The binder covers a surface of a NIPSNAP domain-containing protein from Pseudomonadota where helices lie beside β-strands, presenting a mix of charged, aromatic and aliphatic side chains. It is a nanobody, numbered sequentially along its chain rather than by an antibody scheme. All structures and binding effects here are computed, not measured.

Target: MTRLVEIRTYRLKPGVAEAFHHAVHTVAVPMLKSRNMDVVAYGHSDHEEATYYLIRSYASRAALEAEQDAFYGSSEWKNGPRAELVDRIETYMNTLIWLSEDAIISMRELNKA

Starting binder: DVQLVESGGGSVQAGGSLRLSCAASGKTLLLQAMGWFRQAPGKEREGVAAGSRNRGKTYYADSVKGRFTVSLDNAENTVYLQMNSLKPEDTALYYCAAQDMGQFSLYKESSYDYWGQGTQVTVSS

Computed backbone of the complex, before any changes:
Amino acid sequence: MTRLVEIRTYRLKPGVAEAFHHAVHTVAVPMLKSRNMDVVAYGHSDHEEATYYLIRSYASRAALEAEQDAFYGSSEWKNGPRAELVDRIETYMNTLIWLSEDAIISMRELNKA
Amino acid sequence: DVQLVESGGGSVQAGGSLRLSCAASGKTLLLQAMGWFRQAPGKEREGVAAGSRNRGKTYYADSVKGRFTVSLDNAENTVYLQMNSLKPEDTALYYCAAQDMGQFSLYKESSYDYWGQGTQVTVSS
Repeated sequence: MTRLVEIRTYRLKPGVAEAFHHAVHTVAVPMLKSRNMDVVAYGHSDHEEATYYLIRSYASRAALEAEQDAFYGSSEWKNGPRAELVDRIETYMNTLIWLSEDAIISMRELNKA
Repeated sequence: DVQLVESGGGSVQAGGSLRLSCAASGKTLLLQAMGWFRQAPGKEREGVAAGSRNRGKTYYADSVKGRFTVSLDNAENTVYLQMNSLKPEDTALYYCAAQDMGQFSLYKESSYDYWGQGTQVTVSS
């Protein structure tokens, strides 16, 4: 069985990667998980510039849109971590690909440490 | 942050036309959509028209289809609302709104993160 995987890469403002990661790790990811959204992996990317990845999976394109609309439109996000995170982002790119469950399981190992 | 500034409101007789403009400034690279909401006295704010910047989608409320046209100028970070065949029931405070990344609904108020102060449109009989 396959799932739709969003690979999101952020380019961040210089010097903010640690603060961004702290807010993602301690606030945003727990919030996403509390809504039963599947956070596959996240962290610093291996780039010279300040870059960061967030990998999530969804049952379909429709599920992705509905779940993200509900999350990013929520008062908990808007009144919580949004400003801190968004202010640190210069730009981003999303890649959407269909992956097997086995591939996703392997991908979760990125955050085992 | 993003700031939205509306212009083009005013008074017009029924059957007339107005063109609203809204310019976005600040951190506009992350915006996915721009559009228009309106609030008449004593009523809830409602979606009027919106367009996605990169997905080729538009939304129009049933009450304005065929009369209003939304268009976006991505190079100028500006959204327009051409309002033709105006009716007294179109009288409202019209708000420009912009949607941040990660949101997709064009019609839901909760899917918009940035809002202008509004511009008044008054349509007299």

Each variant carries a mutation in the binder and is compared with the working design, the best so far, which is initially the starting sequence.

Is the L30→V variant predicted to strengthen or weaken binding to the target?

Result: Predicted to weaken it. In CDR1, leucine rests against target I89, T91 and Y92, whereas valine only grazes the latter two. The shorter side chain probably cannot reach far enough to cover this patch.

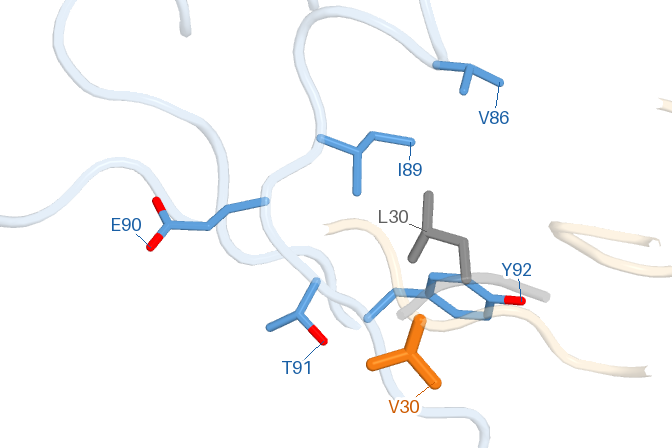
L30→V near target I89, T91 and Y92, with the old side chain gray, the new one orange and target residues blue. Here and below, any dashes link polar atoms that lie close in one sampled model; the text goes by what most predictions agree on, which may be fewer bonds.

Is S105→T likely to make the binder stickier toward the target?

Result: No, likely less sticky. This CDR3 residue keeps its backbone hydrogen bond to target D69 and adds another through its side chain, while binder K57 gains a salt bridge to target E65. These gains do not explain the setback; threonine's branching may suit the loop poorly.

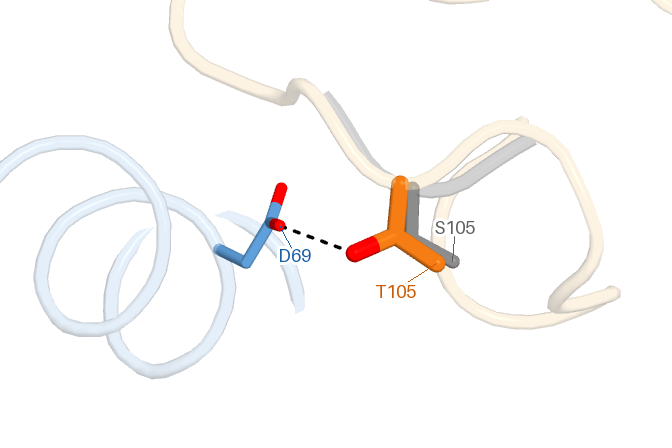
S105→T beside target D69.

By your estimate, does S105→N improve, impair or maintain binding?

Result: Likely maintains. The backbone bond to target D69 survives, and binder Q32 and D100 gain contacts with target Y92 to no net benefit. Unlike threonine, asparagine does not branch next to the backbone, which may be why it is tolerated. The working design keeps serine.

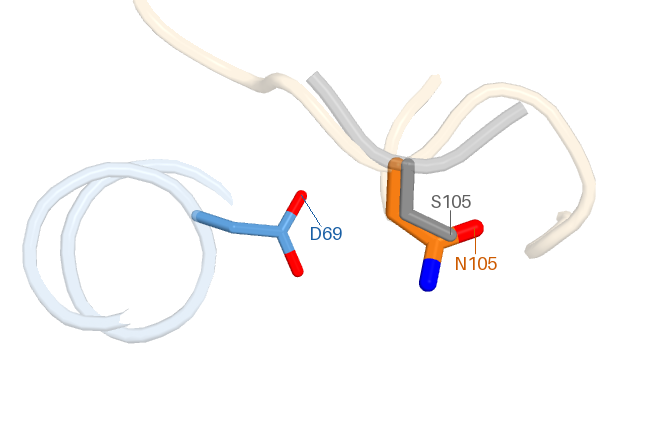
S105→N beside target D69.

Is S110→L predicted to strengthen or weaken binding?

Result: Neither; predicted binding stays about the same. Both residues hydrogen-bond to target K78 through the CDR3 backbone. Leucine finds no packing partner of its own, although binder M101 now meets target I89. The mutation is not kept.

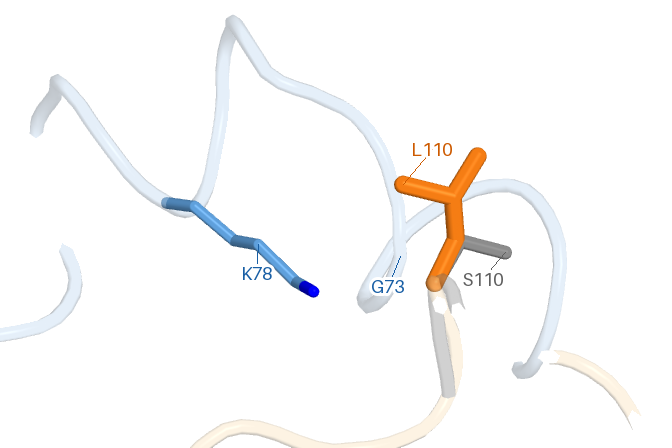
S110→L with target G73 and K78.

Is R55→K likely to make the binder stickier?

Result: No, likely unchanged. In CDR2, arginine forms a salt bridge with target E65 but sits near the similarly charged target R61. Lysine makes no lasting contact, so attraction and repulsion may disappear together. Elsewhere, binder G102 gains a backbone bond to target Y92, and binder S110 settles against target G73. Arginine stays.

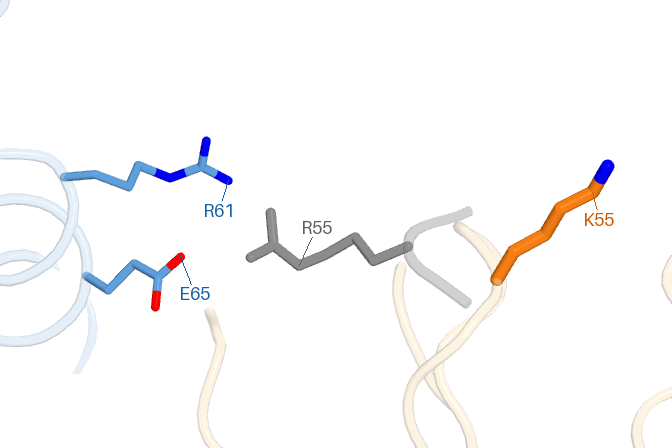
R55→K with target R61 and E65.

Would you expect S111→G to improve, impair or maintain binding?

Result: Likely improves. Serine only brushes target D69, and glycine has no steady contact, so the contacts offer no explanation. Glycine may let CDR3 adopt a more comfortable backbone shape. The mutation joins the working design.

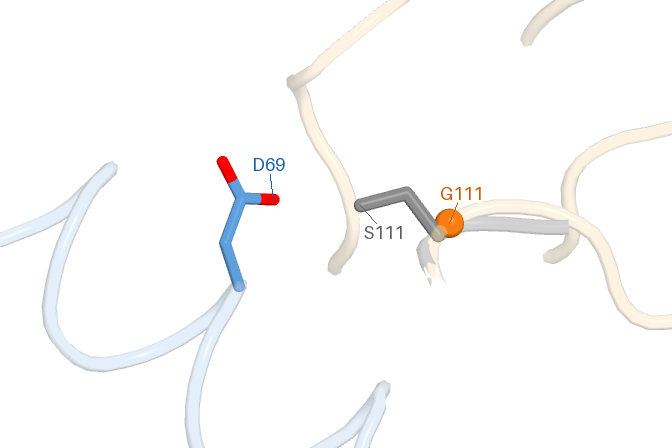
S111→G near target D69.

Is the D100→Y variant predicted to strengthen or weaken binding?

Result: Predicted to weaken it. This CDR3 aspartate trades its salt bridge with target R82 for tyrosine packing against target V86. Binder D113 also loses its salt bridge to target K78, and binder Q32 its hydrogen bond to target Y92. Nonpolar contact seems a poor replacement for charge pairing here.

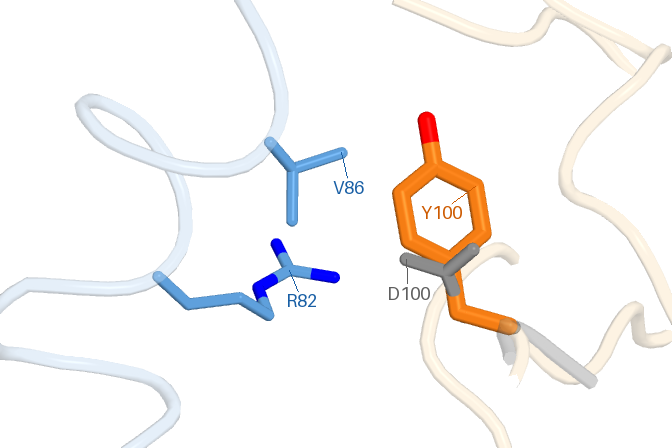
D100→Y with target R82 and V86.

Is G102→P likely to make the binder stickier?

Result: No, likely less sticky. In CDR3, glycine lightly touches target R8, Q68, D69, Y72 and Y92. Proline presses against R8 and Y92, and its binder neighbours gain contacts, but binder D113 loses its salt bridge to target K78. A rigid ring with no hydrogen-bonding side-chain group may fit this partly polar spot badly.

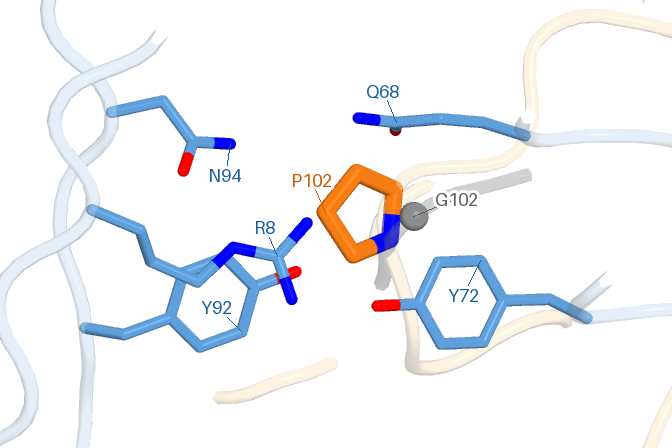
G102→P among target R8, Q68, Y72, Y92 and N94.

By your estimate, does G102→V improve, impair or maintain binding?

Result: Likely impairs, and severely. Valine lies against target R8, Y92 and N94, with a backbone bond to Y92. Despite some other gains, binder M101 loses its packing with target Y92, and binder F104 with target Q68 and D69. The branched, nonpolar side chain appears to win its contacts at its neighbours' expense.

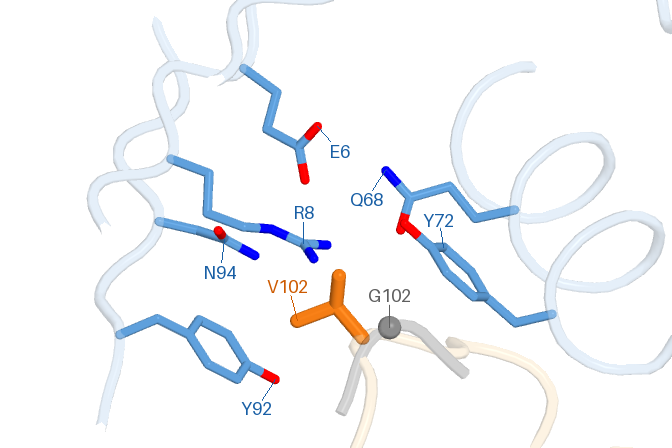
G102→V among target R8, Q68, Y72, Y92 and N94.

Is Y112→D predicted to strengthen or weaken binding?

Result: Predicted to weaken it greatly. Tyrosine makes a backbone hydrogen bond to target K78; with aspartate, the complex cannot be modelled reliably, so any explanation is tentative. The aromatic ring may support the shape of CDR3 in a way a small, charged group cannot.

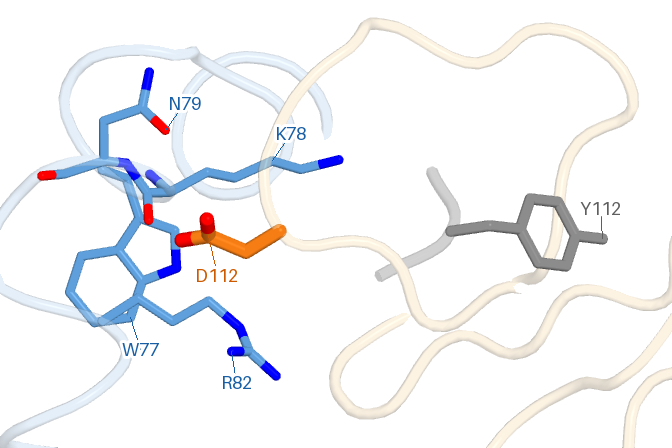
Y112→D laid onto the working design's pose, with target W77, K78, N79 and R82.

Is G102→N likely to make the binder stickier?

Result: Yes, likely stickier. Where glycine made only glancing contacts, asparagine hydrogen-bonds to target R8 and rests against target Y72. Binder M101 adds a backbone bond to R8, though binder Q32 loses its bond to target Y92. The amide plausibly gives the arginine a polar partner that proline and valine could not. The working design now carries S111→G + G102→N.

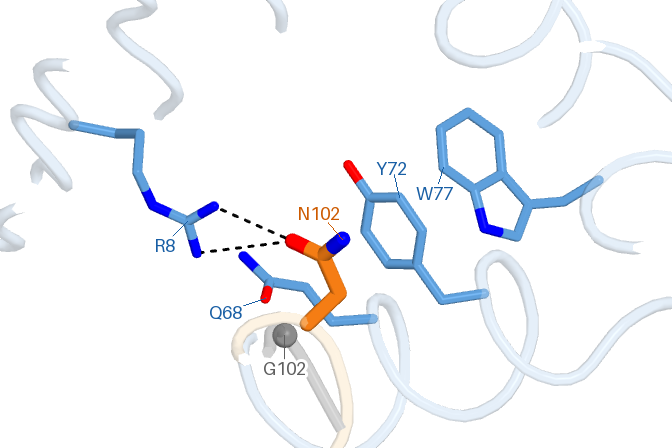
G102→N with target R8, Q68, Y72 and W77.

Would you expect L29→S to improve, impair or maintain binding?

Result: Likely impairs, by a wide margin. This CDR1 leucine packs against target T91, while serine instead hydrogen-bonds to the backbone of target E90. Some contacts appear elsewhere, but binder N102, Q103 and F104 lose interactions with target R8, Y72 and D69, respectively. Leucine may therefore help seat the whole binder, including CDR3.

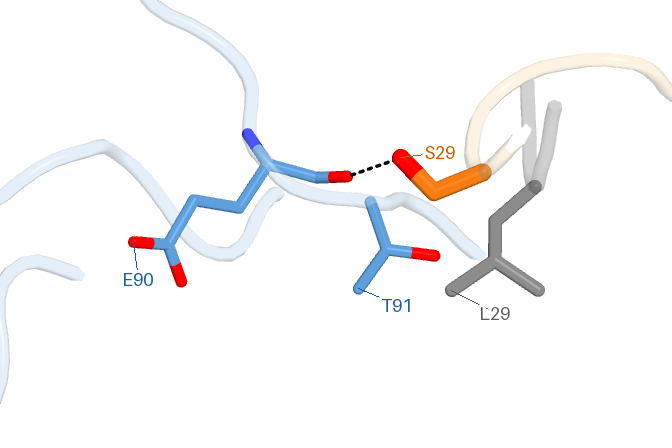
L29→S with target E90 and T91.

Is the F104→L variant predicted to strengthen or weaken binding?

Result: Neither; predicted binding is roughly unchanged. In CDR3, phenylalanine lies along target L64, E65 and Q68, with a backbone bond to D69. Leucine contacts target Q68 and Y72 instead. Binder M101 gains contacts with target R8, I89 and N94, perhaps offsetting packing lost by binder L30 and Q103. Phenylalanine is retained.

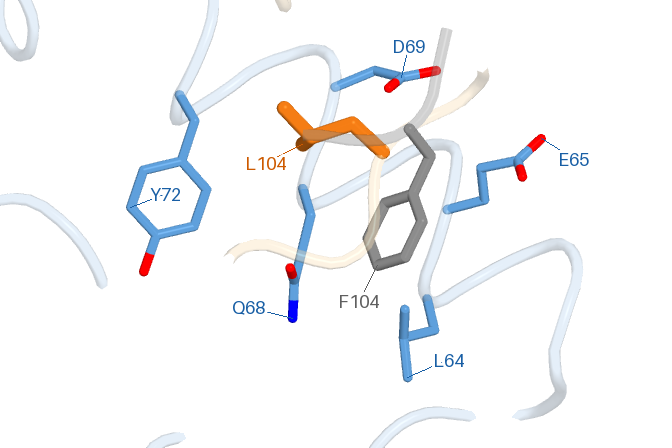
F104→L with target L64, E65, Q68, D69 and Y72.

Is S110→N likely to make the binder stickier?

Result: Yes, likely stickier. The backbone bond to target K78 persists and nothing new forms, so the contacts leave the gain unexplained. Since leucine made no difference, asparagine's polarity or backbone preferences may matter more than added size. The working design takes on this mutation.

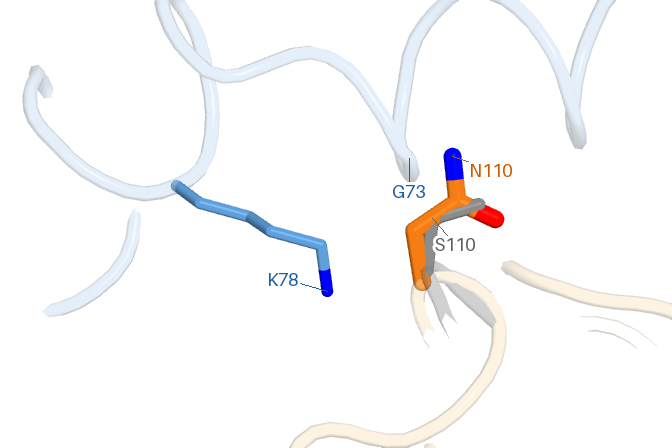
S110→N with target G73 and K78.

By your estimate, does F104→Y improve, impair or maintain binding?

Result: Likely impairs. Tyrosine keeps the packing against target L64, E65 and Q68 and the backbone bond to D69, so no lost contact accounts for this. Its hydroxyl may be crowded or lack a partner, a cost that neither phenylalanine nor leucine would pay.

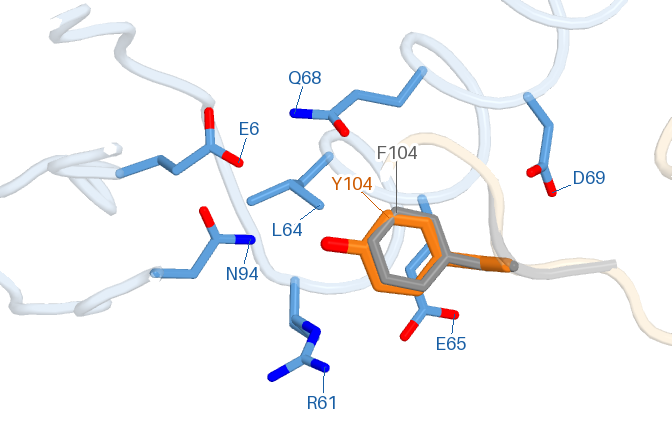
F104→Y with target L64, E65, Q68 and D69.

Is Y112→F predicted to strengthen or weaken binding?

Result: Neither; predicted binding holds about level. In the current working design, tyrosine only skims target K78, while phenylalanine makes a backbone bond to it. Taken with the aspartate variant, this suggests that the ring matters and the hydroxyl is dispensable. Tyrosine stays.

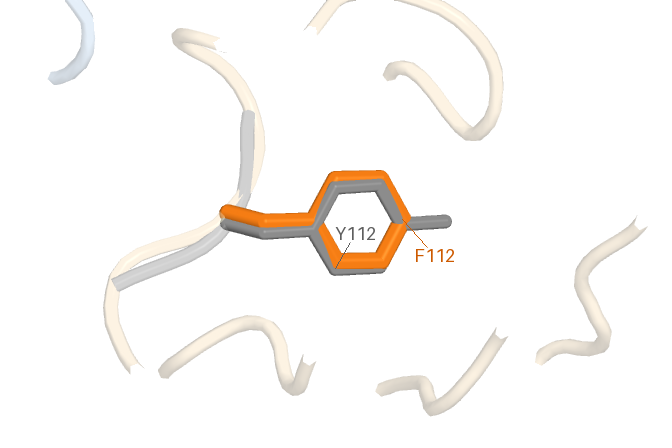
Y112→F, with no target residue near enough to be drawn.

The best design overall carries G102→N + S110→N + S111→G, all in CDR3. It is predicted to bind far better than the starting sequence, and its interface is modelled with confidence.

Final binder: DVQLVESGGGSVQAGGSLRLSCAASGKTLLLQAMGWFRQAPGKEREGVAAGSRNRGKTYYADSVKGRFTVSLDNAENTVYLQMNSLKPEDTALYYCAAQDMNQFSLYKENGYDYWGQGTQVTVSS

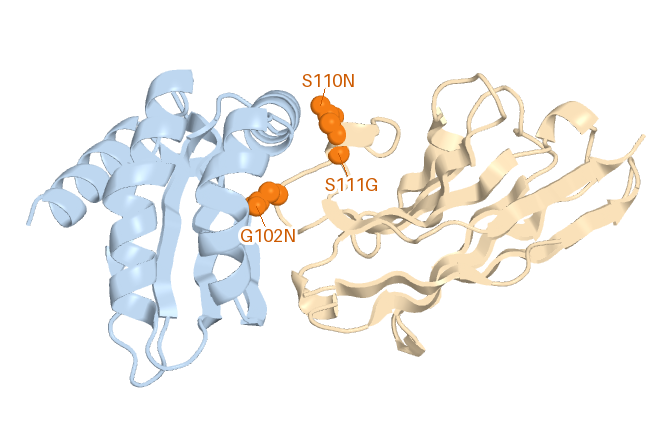
The whole final complex, with the target pale blue, the binder pale orange and the side chains that differ from the start as orange spheres.

Against this target, the predictions favor leucines at binder positions 29 and 30 to cover the patch around target I89 and T91, next to where binder K27 hydrogen-bonds to the target backbone. They favor acidic partners for target R82 and K78, supplied by binder D100 and D113. In the middle of CDR3, binder M101 and Q103 rest on target Y92 and Y72, position 102 does best with asparagine bonding to target R8, and position 104 suits a nonpolar phenylalanine or leucine against the helix bearing target Q68.

Further along the binder loop, the predictions favor serine or asparagine at 105, asparagine at 110, glycine at 111 and an aromatic ring at 112, though direct contacts explain little of this. They disfavor shortening either CDR1 leucine, tyrosine at 100 or 104, proline or valine at 102, threonine at 105 and aspartate at 112. A new contact is best judged together with what it disturbs elsewhere in the interface.